# Fitting a nanobody to a patch of rings and charges

An aromatic ring on a protein surface invites greasy packing, but nearby charges make that hard: covering a charge without offering it a partner costs energy. This site on 8-oxo-dGTP diphosphatase from Acidaminobacter poses that problem, with a helix of hydrophobic and charged side chains bordered by loops and strands.

Target: MKVFGTIEPHVNYIYRPGAYGLLTREDKVGIVKSPLGLFLIGGGIESGESEEDCLIREGFEEAGCALSVGDYLETVDEFVIVKGSLEAYHKRISAYRVEIMSCGHAQLESDHQLLWMDKAEAVASMYLRGQAYLIETYL

Starting nanobody: QVQLAESGGGLVQPGGSLRLSCSASGGSGILNILGWYRQAPGKQRELVASILNAREDKTNYADSVKGRFTISRDNVEKRVYLEMNNLKPEDTAVYYCNAVTPKSQYWGQGTQVTVSS

Co-folded model of the target and the binder:
Amino acid sequence: MKVFGTIEPHVNYIYRPGAYGLLTREDKVGIVKSPLGLFLIGGGIESGESEEDCLIREGFEEAGCALSVGDYLETVDEFVIVKGSLEAYHKRISAYRVEIMSCGHAQLESDHQLLWMDKAEAVASMYLRGQAYLIETYL
Amino acid sequence: QVQLAESGGGLVQPGGSLRLSCSASGGSGILNILGWYRQAPGKQRELVASILNAREDKTNYADSVKGRFTISRDNVEKRVYLEMNNLKPEDTAVYYCNAVTPKSQYWGQGTQVTVSS
Repeated sequence: MKVFGTIEPHVNYIYRPGAYGLLTREDKVGIVKSPLGLFLIGGGIESGESEEDCLIREGFEEAGCALSVGDYLETVDEFVIVKGSLEAYHKRISAYRVEIMSCGHAQLESDHQLLWMDKAEAVASMYLRGQAYLIETYL
Repeated sequence: QVQLAESGGGLVQPGGSLRLSCSASGGSGILNILGWYRQAPGKQRELVASILNAREDKTNYADSVKGRFTISRDNVEKRVYLEMNNLKPEDTAVYYCNAVTPKSQYWGQGTQVTVSS
């Protein structure tokens, strides 16, 4: 398993398993813009969810879209200290291919937006290095 | 194949209430997202409310109906509801039930709601 980020000594990292989707349309990558930065569609697994359940929920919450969850690709670990915070996370990032079935199923907050970015720009801009690696490797 | 049927529409005075019901029949798949949309004459169809079928239901509302409308569902009866309170003339529209699976999207035939000023 590939590991991203620097593990700082004596930092307590909170374990955060999550599921994330690699989404493409006409040679562009689907990326969620949030106040913290740019992320793959997805997020932390809630109690009792499968990784697929998590992706379906996150598609609705982040983009107002119904997702179809395809092949599992890879799981990577990332250790991150959130900028401007004392919170540190051990993120376990499980990646899947996903497709949009339909959208318009939720009215989203103005600070969340699904963007369609060139691959190279997405790779350069991701908040998490592990997500940049996944885009570079599988798309 | 999922078939959707709406009921509960009608004529109501401003400030009144209505409860729409939508029954789902057929199909063997999981209904991921259930919703209500509306279309007034000369306007595009718009989202009113939606509910994601999750371990804890996740709901979403258009800003124009927040605090006045409530979406809910009953998995045993395979129904989705829209409780509409404090109705206004601008709520006048045909209301459509919508159901979404990972593979398909289904629509009801619509039910007319008229709020007479």

All structures and binding effects here are computed predictions and may be mistaken. Numbering is sequential along each chain, without an antibody scheme.

At the start, binder Ile33, Ser50, Leu52 and Lys58 surround target Phe60, while the nanobody's framework meets the target loop around His105. Each mutant is built from and compared with the working design, the best so far.

## Arg55Leu + Val100Pro

This mutant is predicted to bind much worse. In the binder's CDR2, Arg55 hydrogen-bonds to the backbone of target Gly48, which a leucine side chain cannot do. Val100, in CDR3, only grazes the target. No reliable pose emerges, so the cause stays uncertain.

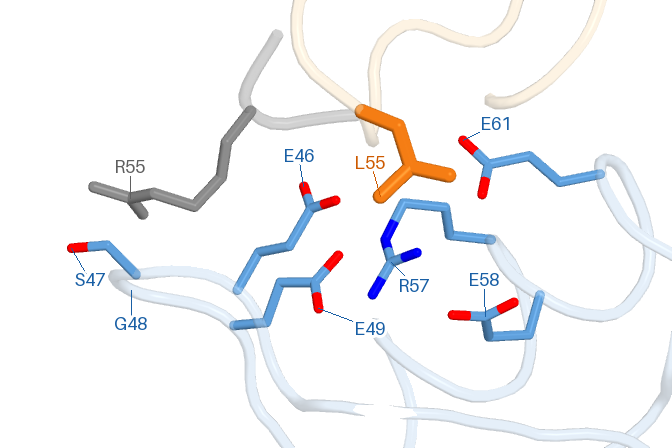
Arg55Leu overlaid on the earlier pose near target Gly48 and Arg57, with the old side chain gray, the new one orange and target residues blue. Only one of the repeated predictions is pictured each time, with dashes for its possible hydrogen bonds; a bond that most other predictions lack is treated as absent in the text.

## Leu52Met + Pro102Ser

Predicted binding is worse. Binder Leu52, in CDR2, rests against target Arg57 and Phe60, while Pro102, in CDR3, makes little contact. Both replacements add flexibility, a possible cost, though the mutant's placement is too uncertain to tell.

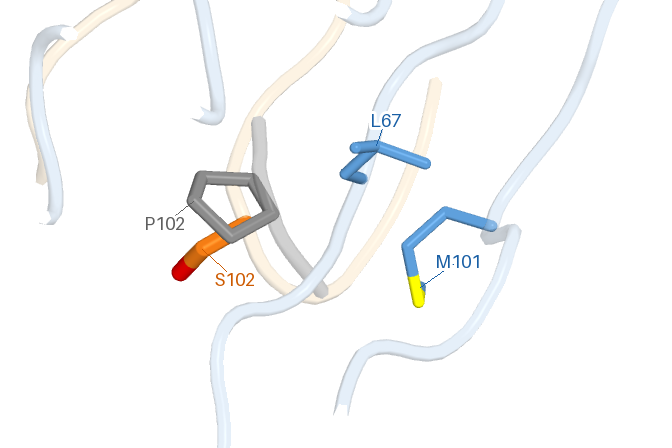
Pro102Ser overlaid on the earlier pose near target Leu67 and Met101.

## Ser50Leu + Leu52Asn

The pair is predicted to bind far worse, with no dependable pose. Binder Ser50, in CDR2, loses the hydroxyl available for its hydrogen bond to the target His105 backbone, and position 52 turns polar beside target Phe60. Either could hurt.

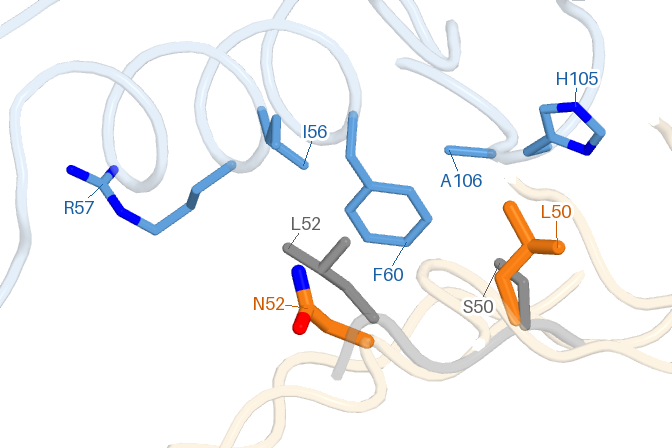
Ser50Leu and Leu52Asn overlaid on the earlier pose near target Arg57, Phe60 and His105.

## Ile33Ser + Arg55Lys

Here the mutant is predicted to bind much worse and cannot be placed confidently. Binder Ile33, in CDR1, packs against target Phe60, Ala66 and His105, and serine offers far less greasy surface. Lysine keeps the charge at 55 but may not reproduce arginine's hydrogen bond.

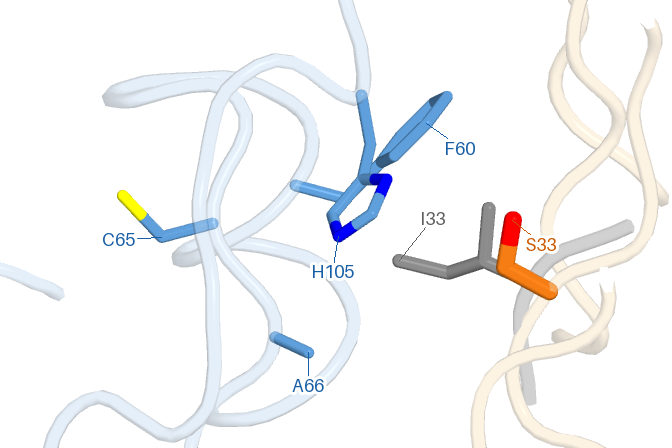
Ile33Ser overlaid on the earlier pose near target Phe60, Ala66 and His105.

## Ile33Leu + Ser50Tyr

These edits are predicted to bind worse. Both reshape the binder surface touching target Phe60, one moving a branch point and the other adding a ring. Without a trustworthy pose, their effects cannot be separated.

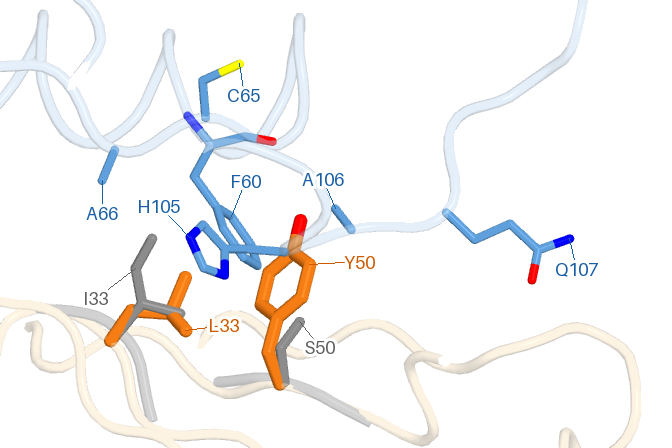
Ile33Leu and Ser50Tyr overlaid on the earlier pose near target Phe60 and His105.

## Ile33Ser + Ser50Met

Binding is predicted to be far worse, and the pose is unresolved. The binder gives up isoleucine's bulk and the Ser50 hydroxyl, both beside target Phe60 and His105. Every mutant changing Ile33 has fared poorly, though always with a second edit.

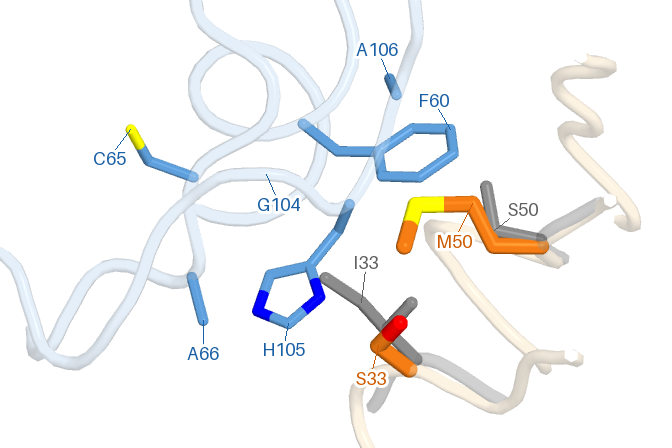
Ile33Ser and Ser50Met overlaid on the earlier pose near target Phe60, Ala66 and His105.

## Lys58Arg

This mutant is predicted to bind better. Binder Lys58, in CDR2, forms a salt bridge with target Glu46 and packs against Arg57 and Phe60. Arginine keeps those contacts and also reaches target Glu61. Its broad guanidinium group can span both carboxylates, apparently outweighing repulsion from target Arg57. This becomes the working design.

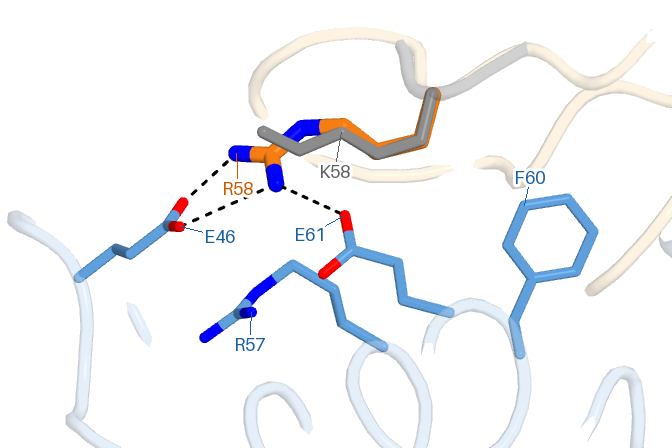
Lys58Arg among target Glu46, Arg57, Phe60 and Glu61.

## Ser50Tyr + Pro102Val

Predicted binding is about unchanged, so neither edit is kept. Binder Tyr50 packs against target Phe60, His105, Ala106 and Leu108, and its hydrogen bond goes to the Ala106 backbone instead of His105. Binder Val102 meets target Glu52 and Ile56 and bonds backbone to backbone with Val69.

The pose also shifts. Binder Asn32 gains a hydrogen bond to target Asp53 and, with binder Ile33, packs against Ile56. Ile33 leaves target Ala66 and His105, and binder Tyr37 loses its bond to the target Gly104 backbone. Gains and losses may cancel.

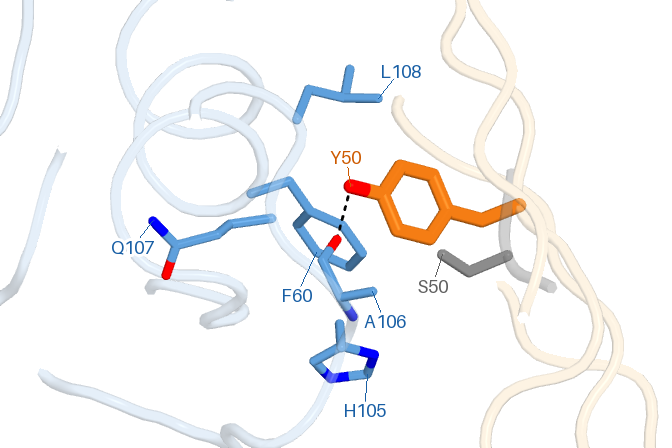
Ser50Tyr beside target Phe60, His105, Ala106 and Leu108.

## Leu52Met + Arg55Asn

This combination is predicted to bind much worse. Binder Met52 retains target Arg57 and Phe60 and adds Glu61, while Asn55 hydrogen-bonds to the backbone of target Ser47 instead of Gly48. CDR1 again shifts toward target Ile56. These contacts do not readily explain so large a loss.

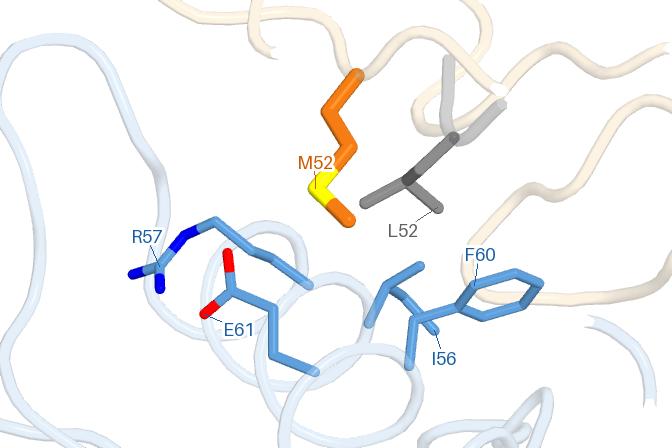
Leu52Met near target Arg57, Phe60 and Glu61.

## Leu52Arg

Alone, this edit is predicted to bind far worse. No convincing pose is found, but a positive charge where leucine touched target Arg57, and near the binder's own Arg58, plausibly brings repulsion.

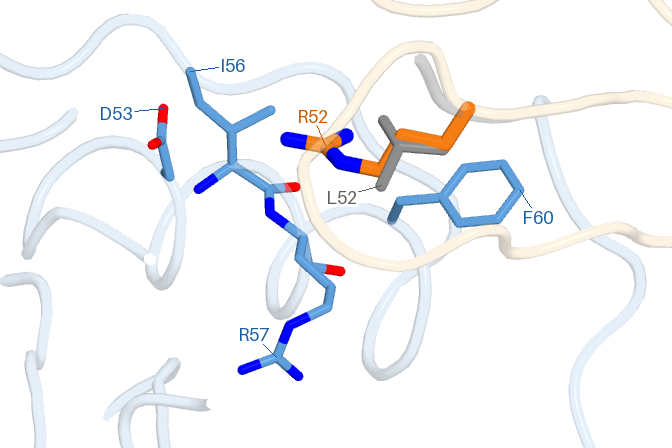
Leu52Arg overlaid on the earlier pose near target Arg57 and Phe60.

## Arg55Phe

The mutant is predicted to bind much worse and has no reliable pose. Phenylalanine cannot replace the side-chain hydrogen bond to target Gly48, and it removes positive charge near an acidic loop. With no second edit, this implicates binder position 55 directly.

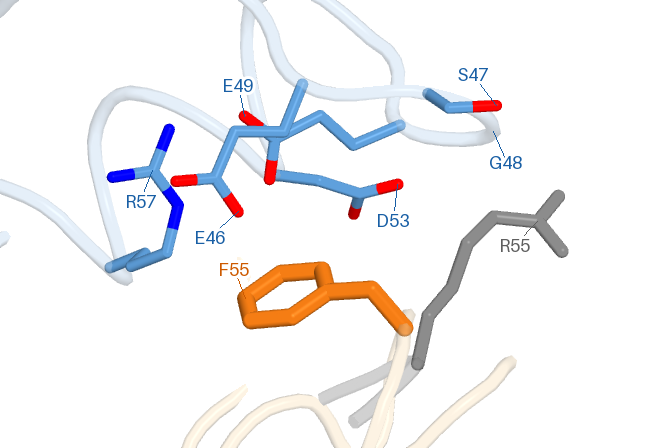
Arg55Phe near target Glu46, Ser47, Gly48 and Glu49.

## Leu52Phe

Predicted binding is far worse. Binder Phe52 still packs against target Arg57 and Phe60, while CDR1 contacts move toward Asp53 and Ile56. The same exchange was tolerated earlier, so the contacts leave the loss unexplained. The ring may simply fit poorly.

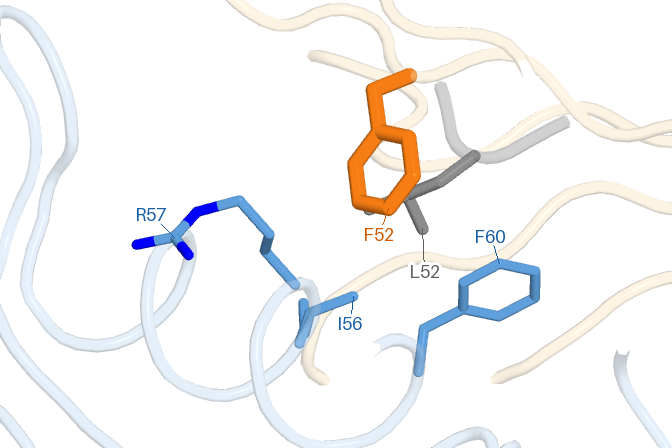
Leu52Phe beside target Ile56, Arg57 and Phe60.

## Leu52Ile + Pro102Thr

This pair is predicted to bind about as well as the working design and is not adopted. Binder Ile52 keeps target Arg57 and trades Phe60 for Glu61. In the same shifted pose, binder Thr102 touches target Glu52 and Ile56 and pairs with the Val69 backbone. A compact, branched hydrocarbon seems acceptable at 52.

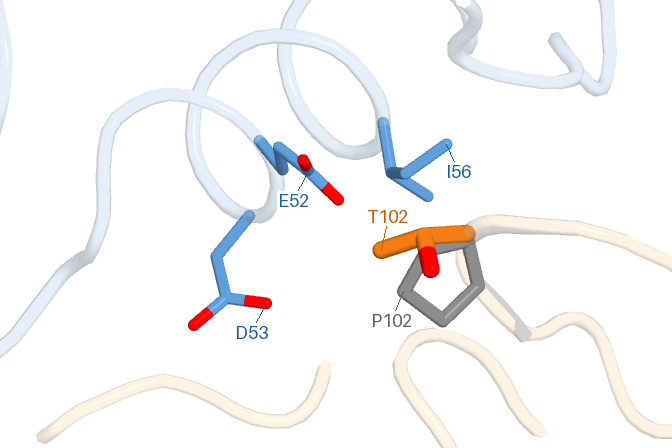
Pro102Thr near target Glu52, Asp53 and Ile56, with the old binder laid onto the new pose.

## Ile30Lys + Gln105Glu

Together these are predicted to bind better. In CDR1, binder Ile30 had no steady contact, whereas Lys30 forms a salt bridge with target Asp53. In CDR3, Gln105 only brushed target Ser102 and His105, whereas Glu105, a stronger acceptor, hydrogen-bonds to both and packs against Met101.

The pose shifts as before, bringing binder Asn32 to target Asp53 and Ile56. New polar partners at both ends may make that shift worthwhile, though neither edit is tested alone. Both enter the working design.

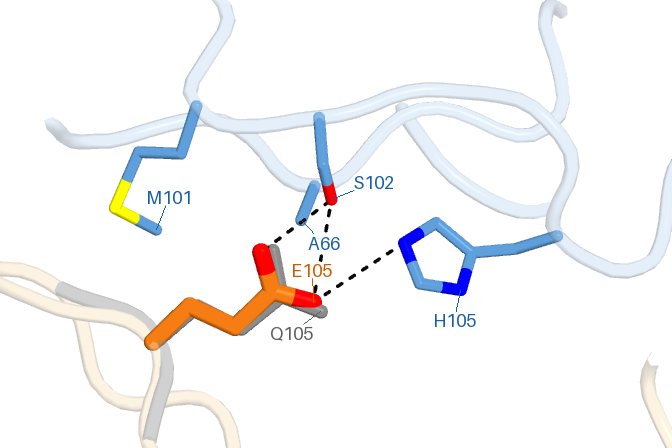
Gln105Glu near target Met101, Ser102 and His105, with the old binder laid onto the new pose.

## Asn32Ala + Glu105Gln

This mutant is predicted to bind far worse. Binder Ala32 loses asparagine's hold on target Asp53 and Ile56, and Gln105 returns to a glancing contact. Binder Lys30 also loses packing against target Asp53, Val100 against Ala66, and Tyr37 its hydrogen bond to His105. The interface seems to loosen at both ends.

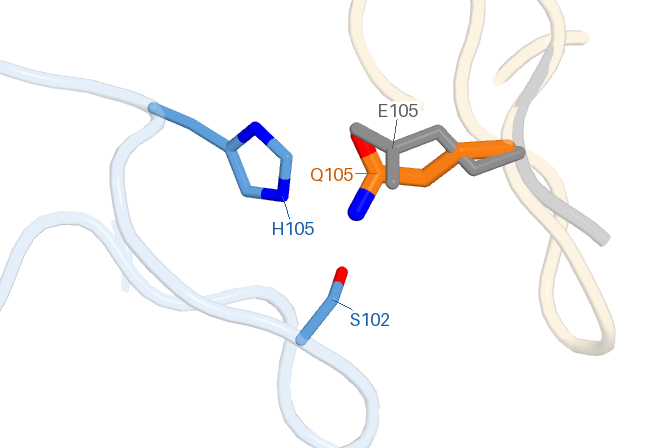
Glu105Gln near target Ser102 and His105, with the old binder laid onto the new pose.

## Leu52Lys + Arg55Tyr

Binding is predicted to be much worse, with no credible pose. Lysine puts positive charge where binder Leu52 touches target Arg57, echoing Leu52Arg. Binder Arg55 now only skims target Ser47, so the cost of replacing it is unclear.

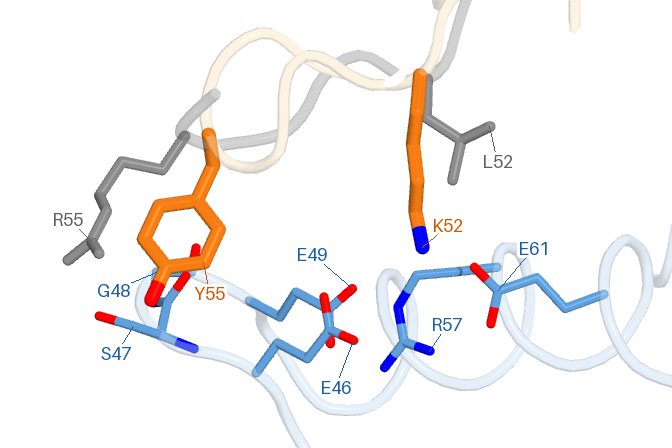
Leu52Lys and Arg55Tyr overlaid on the earlier pose near target Ser47, Arg57 and Glu61.

## Leu52Val

Predicted binding stays about the same. Valine preserves the packing against target Arg57, suggesting that a small hydrocarbon suffices. Binder Ser50 gains contact with target Phe60 as Val100 loses it, and binder Lys103 bonds to the target Val69 backbone. The working design keeps leucine.

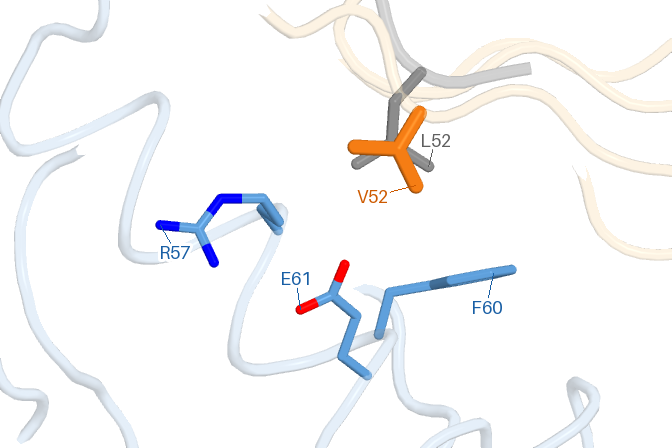
Leu52Val near target Arg57, Phe60 and Glu61.

## Ser50Tyr + Asn53Ala

The mutant is predicted to bind better, and both edits are kept. Binder Ser50 has no steady partner in the working design, while tyrosine reaches target Phe60 and hydrogen-bonds to the Ala106 backbone. Binder position 53, also in CDR2, has no steady contact before or after. Tyrosine is the likelier contributor, although it is not isolated, and its earlier pairings brought no gain.

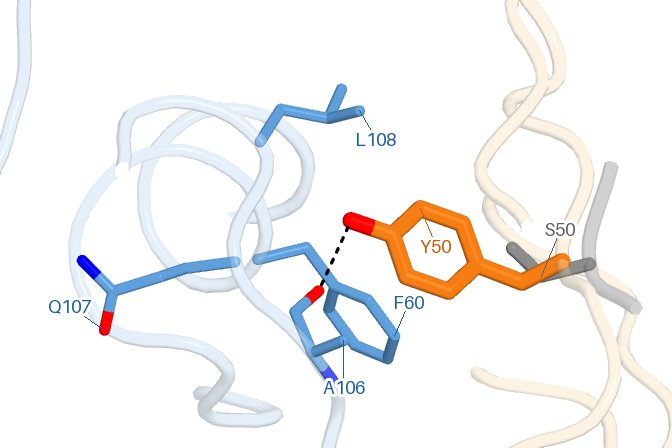
Ser50Tyr beside target Phe60, Ala106 and Leu108.

## The resulting design

The best design overall carries Ile30Lys + Ser50Tyr + Asn53Ala + Lys58Arg + Gln105Glu. It is predicted to bind far better than the start, with moderate confidence in the modelled interface.

Final nanobody: QVQLAESGGGLVQPGGSLRLSCSASGGSGKLNILGWYRQAPGKQRELVAYILAAREDRTNYADSVKGRFTISRDNVEKRVYLEMNNLKPEDTAVYYCNAVTPKSEYWGQGTQVTVSS

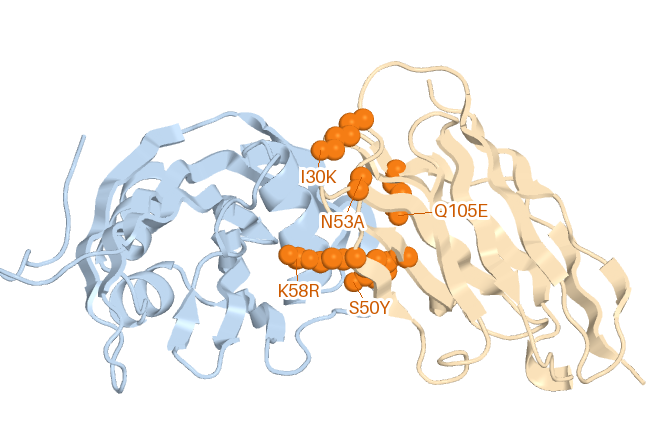
The final complex, with the target pale blue, the binder pale orange and side chains that differ from the start as orange spheres.

## What this target wants

The predictions favor a hydrophobic center, with binder Ile33, Tyr50 and Val100 around target Phe60. Binder position 52 suits leucine, valine or probably isoleucine against target Arg57. Framework Tyr37, Leu47 and Asn60 hold the target loop from His105 to Leu108, and binder Pro102 makes a backbone bond to target Val69.

Around that center, they favor matched polar groups: binder Arg58 between target Glu46 and Glu61, Lys30 and Asn32 at target Asp53, and Glu105 at target Ser102 and His105. Of these, only Arg58 shows its benefit in isolation.

They disfavor a positive charge or a phenyl ring at binder position 52 and, on evidence from paired edits, changing Ile33 or stripping the polar contacts at 32 and 105. Binder Arg55 is also best left alone: it makes little contact in the shifted pose, yet every mutant replacing it is predicted to bind much worse.